The target is a STAS/SEC14 domain-containing protein from Chloroflexota.

Target sequence: MNFKVTFNESTQIVESRVHCDFDWTLVETMIPEIGKHIIENGSNLIFIDFRRSKVMMSTIKIYETPRKIAEEFGKMGINAQKLRRAILIKPGQKDFDFLESVTSNNAQILKLFYEEELAMQWLISLRPIKVNLNN

Starting minibinder sequence: NVRRLIRNFREFMQEQIMKYEQEQGGQGAKQEEKEVQEKLDRIFDLLETDPKKAKEELEKLPIPEEFRELLRKVFDELEQLMQ

In silico complex, binder last:
Amino acid sequence: MNFKVTFNESTQIVESRVHCDFDWTLVETMIPEIGKHIIENGSNLIFIDFRRSKVMMSTIKIYETPRKIAEEFGKMGINAQKLRRAILIKPGQKDFDFLESVTSNNAQILKLFYEEELAMQWLISLRPIKVNLNN
Amino acid sequence: NVRRLIRNFREFMQEQIMKYEQEQGGQGAKQEEKEVQEKLDRIFDLLETDPKKAKEELEKLPIPEEFRELLRKVFDELEQLMQ
């Protein structure tokens, strides 16, 4: 199994744990699975564990990846700019640092983390707060 | 289309370097920022006609090594695409 996508009912986070290299094949296969859970559960919070992955793309392809991701989500009617993505990696992965910078330049929100608990806390802090006031 | 890719990446890098330089300085830095941007423009123009010289000029550009490393990789990749 190259990856597994689940939905955590307690946190409302769509979680993906990846055991293969990160390339455009992964984008084309994993995004539809993530998108299915987003649509079924009405969540915009995504956690991806890439600690066991290497970026296997040229620098130019990394540069183009945010557009590719937006295209794949767009096929499902999902606006990638509305999503909040926490990416768990090992320290010192410059290719993920570059991806984060290019993603921000495409008005998409992606943040890198080295510890799972911090990634989850960040996503939980972004959950919509339902205010039951008549104002 | 390689030329559109080069134009878009050029603009991205110019913006990133400009943001970095603006965070580092005051009024004197604006003049140095302009000179770096003009040199970078020429280097990207040179990339399309003389990639070897573009790479030589990149090594002389007064920018942080992180940006130089990124440009170095992309220049190598772009040169192969333009063969």
């Amino acid at each position: 199994m190259n990856f597994k996508v689940t939905f955590n009912e307690s946190t409302q986070i769509v979680e993906s744990r990846v055991h293969c290299d990160f390339d455009w094949t992964l984008v084309e296969t994993m995004i539809p699975e993530i998108g299915k859970h987003i649509i079924e559960n009405g969540s915009n919070l995504i956690f991806i564990d890439f600690r066991r992955s290497k970026v296997m793309m040229s620098t130019i392809k990394i540069y183009e990846t945010p557009r590719k991701i937006a295209e794949e989500f767009g096929k499902m009617g999902i606006n990638a700019q509305k999503l909040r993505r926490a990416i768990l990696i090992k320290p010192g992965q410059k290719d993920f640092d570059f991806l984060e910078s290019v993603t921000s330049n495409n008005a998409q929100i992606l943040k890198l983390f080295y510890e799972e608990e911090l990634a989850m806390q960040w996503l939980i802090s972004l959950r919509p707060i339902k205010v039951n006031l008549n104002n | 289309n390689v030329r559109r890719l080069i134009r878009n990446f050029r603009e991205f890098m110019q913006e990133q370097i400009m943001k970095y330089e603006q965070e580092q300085g005051g009024q004197g830095a604006k003049q140095e920022e302009k000179e770096v941007q003009e040199k970078l423009d020429r280097i990207f123009d040179l990339l399309e006609t003389d990639p070897k010289k573009a790479k030589e000029e990149l090594e002389k550009l007064p920018i942080p090594e992180e940006f130089r490393e990124l440009l170095r990789k992309v220049f190598d990749e772009l040169e192969q695409l333009m063969q």

All structures and binding changes described here are computed predictions, not laboratory measurements.

The V74H variant is predicted to engage the target less strongly than the parent sequence, meaning the best design so far, and is discarded. V74, in binder helix 4, rests against target T59. Histidine adds hydrogen bonds to target T59 and D95, but the binder shifts, and its F9 and F12 lose their packing on target Y63. The new polar contacts apparently do not repay that loss.

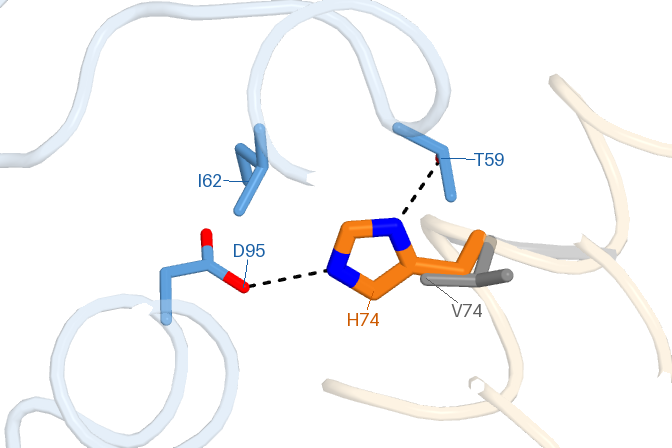
V74H near target T59, I62 and D95, with the old binder laid onto the new pose (old side chain gray, new orange, target residues blue). The close-ups each come from a single predicted structure, whose polar contacts are dashed; the text goes by what most predictions agree on, which may be fewer bonds.

With F9W+L70F+L81M, the modelled interaction is severely undermined. In the parent, binder F9 lies against target Y63 and binder L70 against target F98, while binder L81 grazes target I60. The variant cannot be placed reliably. Larger rings may crowd the interface, but no single mutation can be blamed.

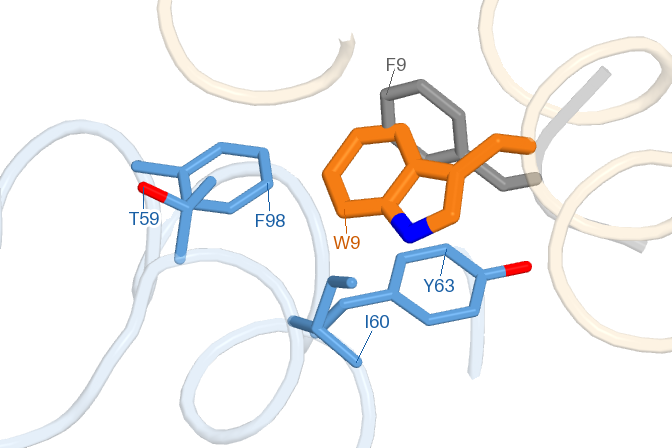
F9W with target T59, I60, Y63 and F98.

Compared with the parent sequence, the binder carrying F9L shows a gain in predicted affinity, and the mutation is kept. Leucine at this helix 1 position retains the contact with target Y63 and also reaches target I60, although binder V74 loosens from target T59. A smaller, branched hydrophobic group seems to fit here better than a flat ring.

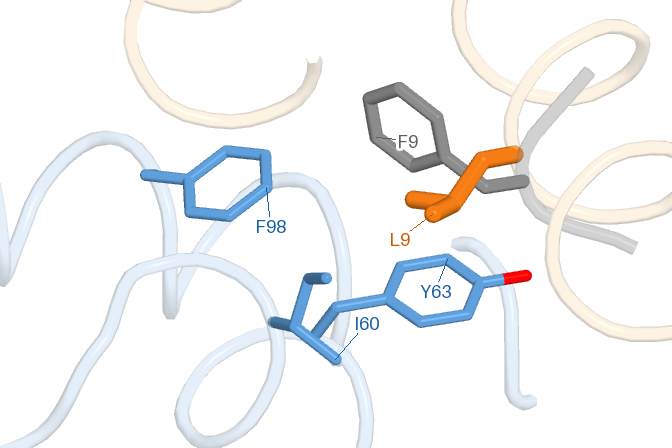
F9L with target I60, Y63 and F98.

The expected effect of N8S+P62A+V74I is to strengthen binding, and all three mutations are carried forward. Binder N8 only brushes target Y63, whereas serine packs against it and forms hydrogen bonds with it, including through the backbone. Isoleucine, one carbon larger than valine, restores packing between position 74 and target T59. Binder loop position 62 makes no lasting contact either way. The other two mutations are thus likelier contributors, though neither is isolated.

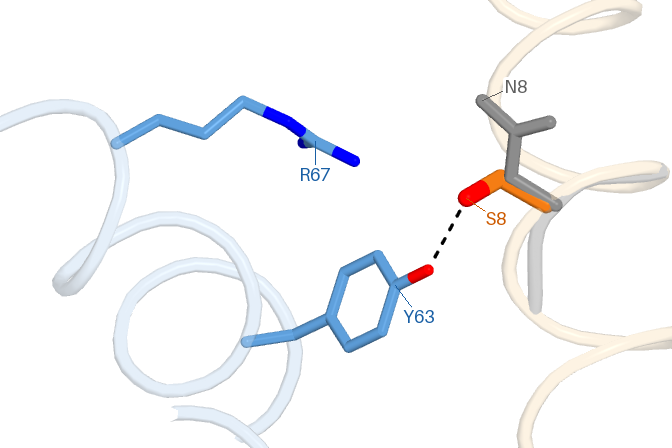
N8S with target Y63 and R67.

Introducing E15N+E66S leaves predicted affinity about the same, and the parent stays. Binder E15 skims target N105, while binder E66 and both replacements have no stable partner on the target. These two negative charges appear dispensable.

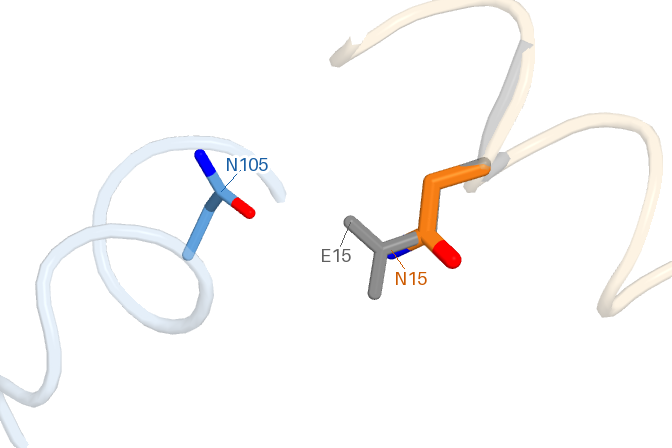
E15N beside target N105.

The binder with L70Q+E77T+L78W is predicted to fall far short of the parent sequence, and no dependable binding mode emerges. In the parent, binder E77 lies along target S58, T59 and I60, hydrogen bonding to the T59 side chain and the backbone of T59 and I60. Binder L70 and L78 cover target F98 and I60, respectively. Threonine may be too short, glutamine too polar or tryptophan too bulky for these roles.

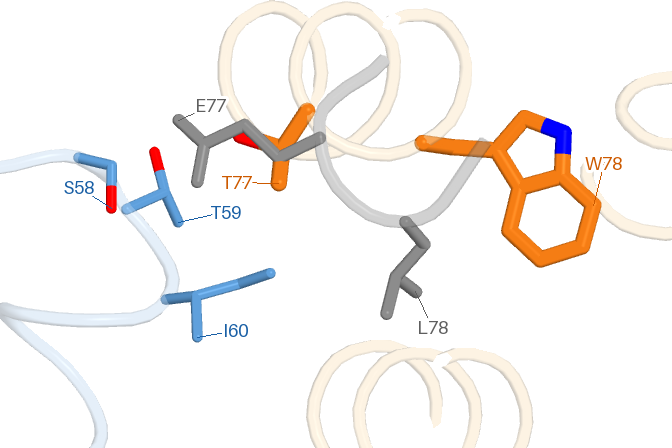
E77T+L78W with target S58, T59 and I60.

The L5V+L9V+E77L variant is computed to engage the target far less strongly than the parent sequence, and its placement is uncertain. Binder L5 and L9 both contact target I60 and Y63, which shorter valines may struggle to reach. A leucine side chain at 77 cannot form glutamate's hydrogen bonds. Any of these changes could contribute.

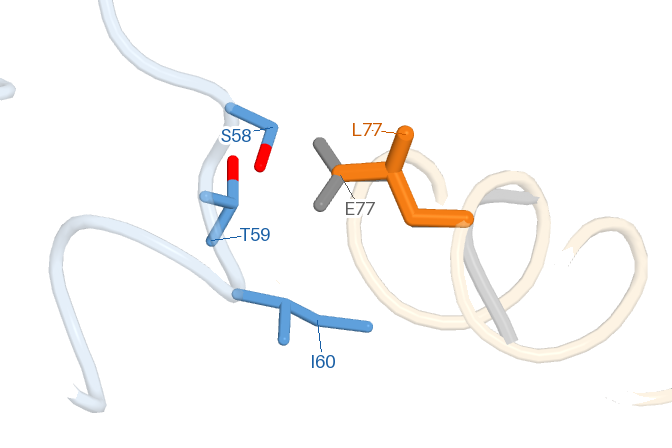
E77L near target S58, T59 and I60, with the variant laid onto the earlier design's pose.

Owing to F12L, the predicted interaction is greatly undermined. The ring of F12, in binder helix 1, spans target Y63, F98, S101, V102 and N105. Leucine gives up the packing on S101 and V102, and binder S8 loses its hydrogen bonds to target Y63. A new hydrogen bond from binder Q16 to target S101 does not compensate, suggesting that this broad patch needs the coverage of a ring.

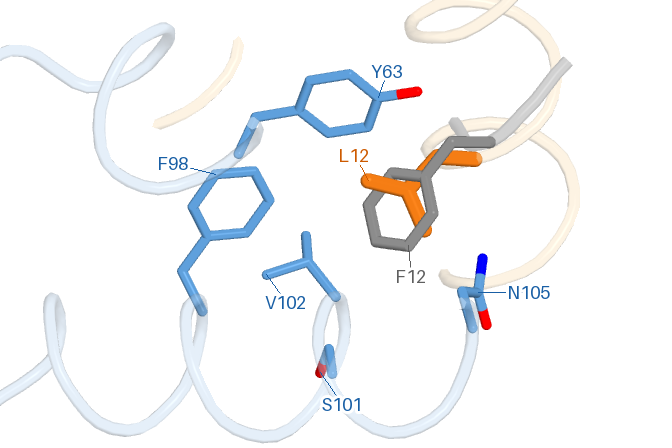
F12L with target Y63, F98, S101, V102 and N105.

Relative to the parent sequence, the binder carrying L5I shows a loss of predicted affinity. Leucine in helix 1 nestles against target I60 and Y63, whereas isoleucine makes only glancing contact with target I60 and E64. Binder R4 also comes close to target R67, a potentially repulsive pairing. Since the two side chains are isomers, the position of the branch seems to matter.

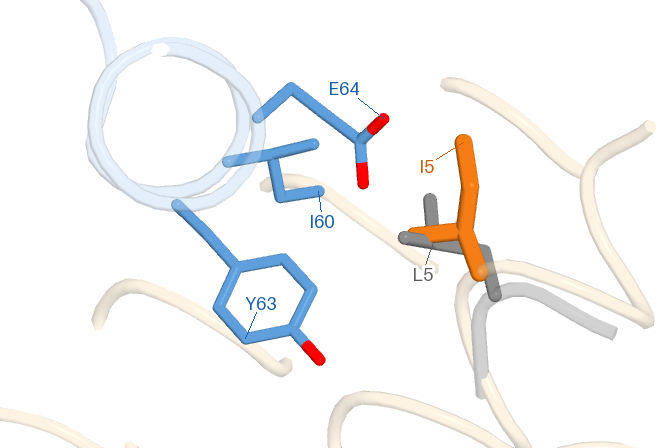
L5I with target I60, Y63 and E64.

E69D leaves modelled binding essentially as it is and is not adopted. E69, in binder helix 4, forms a salt bridge with target K94 in the starting design but scarcely reaches it in the current parent. The shorter aspartate has no persistent contact, so this pairing probably contributes little.

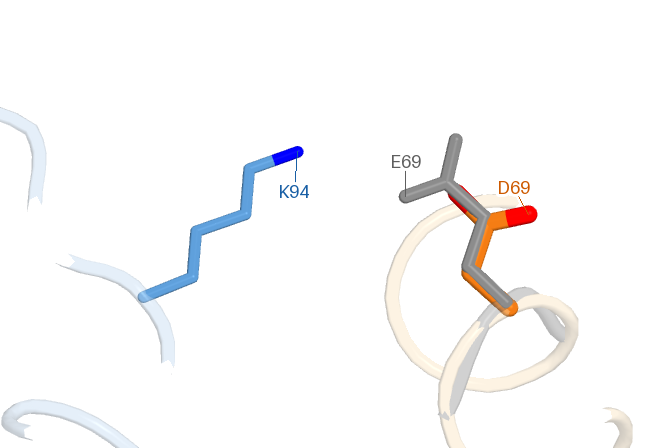
E69D beside target K94.

Introducing L70M+L78G sharply lowers predicted affinity. Methionine preserves the contact with target F98, but glycine all but abandons target I60. New packing of binder L81 on target I60, and of binder L5 on target E64, is no remedy. Glycine removes a hydrophobic side chain and tends to destabilize helices, making it the likelier cause, although it is not tested alone.

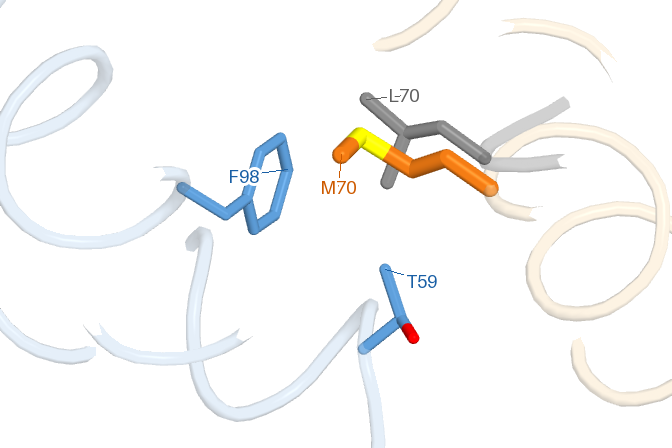
L70M with target T59 and F98.

The binder with L9F+E77L is expected to underperform the parent sequence by a wide margin and has no well-defined position on the target. L9F replaces a leucine touching target I60 and Y63 with the phenylalanine that the starting design accommodates. Suspicion therefore falls more on E77L, which removes the carboxylate bonded to target T59 and I60, though the reversion may add to the loss.

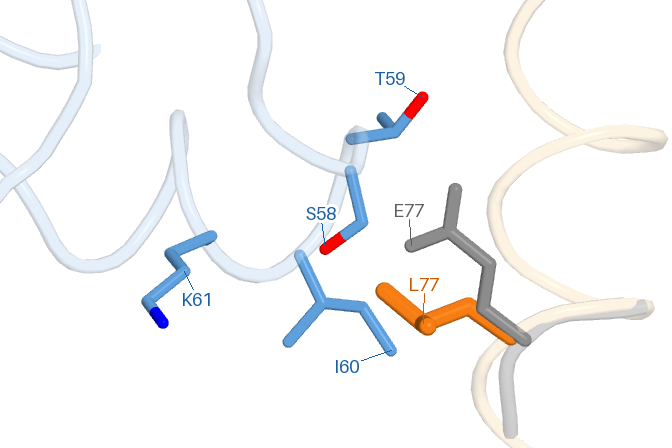
E77L near target S58, T59, I60 and K61, with the variant laid onto the earlier design's pose.

The M13F+A29S variant is predicted to engage the target more strongly than the parent sequence and replaces it. M13, in binder helix 1, has no consistent target contact, whereas phenylalanine settles against target F98. Binder I74 now also packs against target I60. Binder loop position 29 stays out of the interface, so the new aromatic pairing is the plausible, though unisolated, source of the gain.

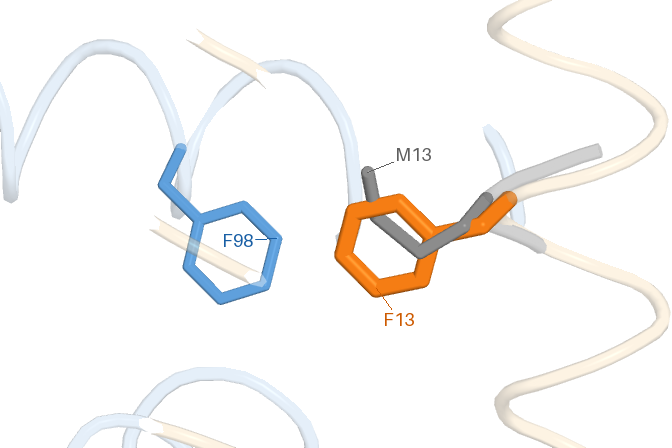
M13F beside target F98.

With K73R+L81M, the modelled interaction is largely undisturbed, and the parent is retained. K73, in binder helix 4, lightly touches target T59, while arginine forms a salt bridge with target D95. Binder position 81 stays at the fringe of target I60. The bridge brings no evident benefit, perhaps because pairing charges costs them some hydration.

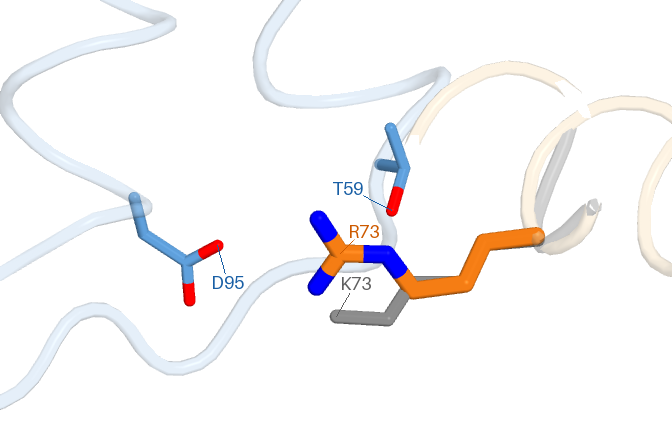
K73R with target T59 and D95.

Against the parent sequence, the binder carrying E77D shows a loss of computed affinity. Aspartate keeps the hydrogen bonds to the target backbone at T59 and I60, and still packs against I60. It loses the bond to the target T59 side chain and the packing on S58 and T59, while binder L5 gains contact with target E64. Glutamate's extra methylene apparently supplies useful reach.

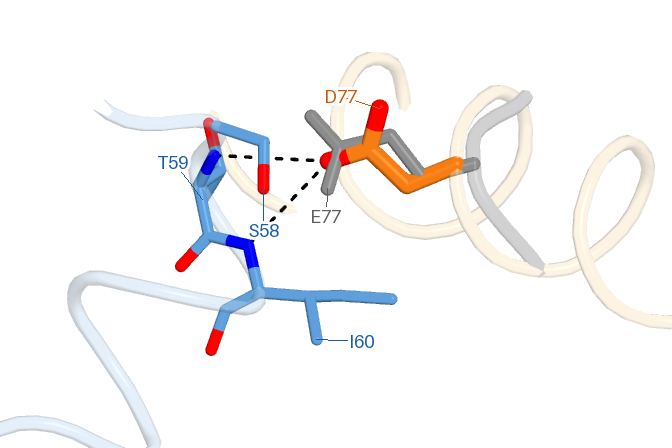
E77D with target S58, T59 and I60.

The predicted effect of E77N is to weaken binding greatly. The network with target S58, T59 and I60 disappears, the binder shifts, and asparagine ends up in faint contact with target Y63. Since the similarly sized aspartate costs less, the charged carboxylate seems important, probably as a strong acceptor for backbone NH groups at the start of the target helix.

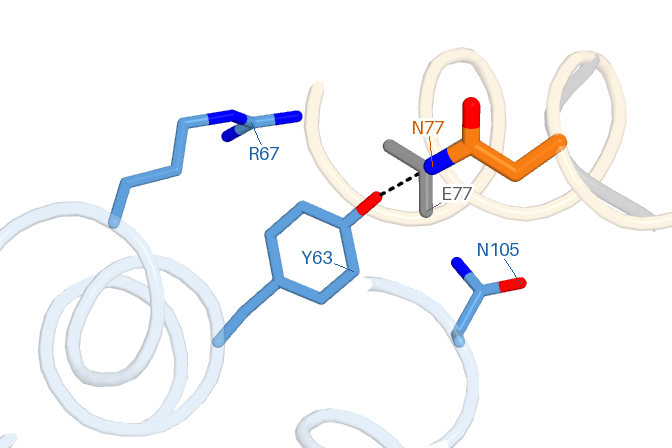
E77N near target Y63, R67 and N105, with the old binder laid onto the new pose.

The best design overall carries N8S+F9L+M13F+A29S+P62A+V74I. It is predicted to bind far better than the starting design, through a confidently modelled interface.

Final sequence: NVRRLIRSLREFFQEQIMKYEQEQGGQGSKQEEKEVQEKLDRIFDLLETDPKKAKEELEKLAIPEEFRELLRKIFDELEQLMQ

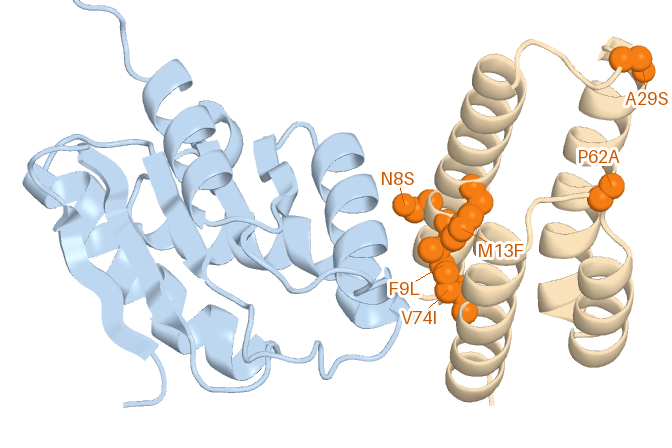
The final complex, with the target pale blue, the binder pale orange and side chains that differ from the start as orange spheres.

The predictions favor a binder whose helices 1 and 4 cover the hydrophobic surface of target I60, Y63 and F98, with a glutamate at binder position 77 anchored to target T59 and I60. On helix 1, they favor leucines at 5 and 9 and phenylalanine at 12, which stretches from target Y63 to N105. Serine at 8 against target Y63, phenylalanine at 13 against target F98, and isoleucine at 74 against target T59 and I60 are each supported as part of a combination. On helix 4, leucines at 70 and 78 are best retained, though they are changed only alongside other residues. Salt bridges to target K94, present in the final model, or to target D95 appear optional.

The predictions disfavor shortening or neutralizing the side chain at binder position 77, and placing leucine at 12, isoleucine at 5 or histidine at 74. Combinations containing tryptophan at 9 or 78, or glycine at 78, also fare poorly. Closely fitted hydrophobic side chains around one well-placed carboxylate appear to suit this target best.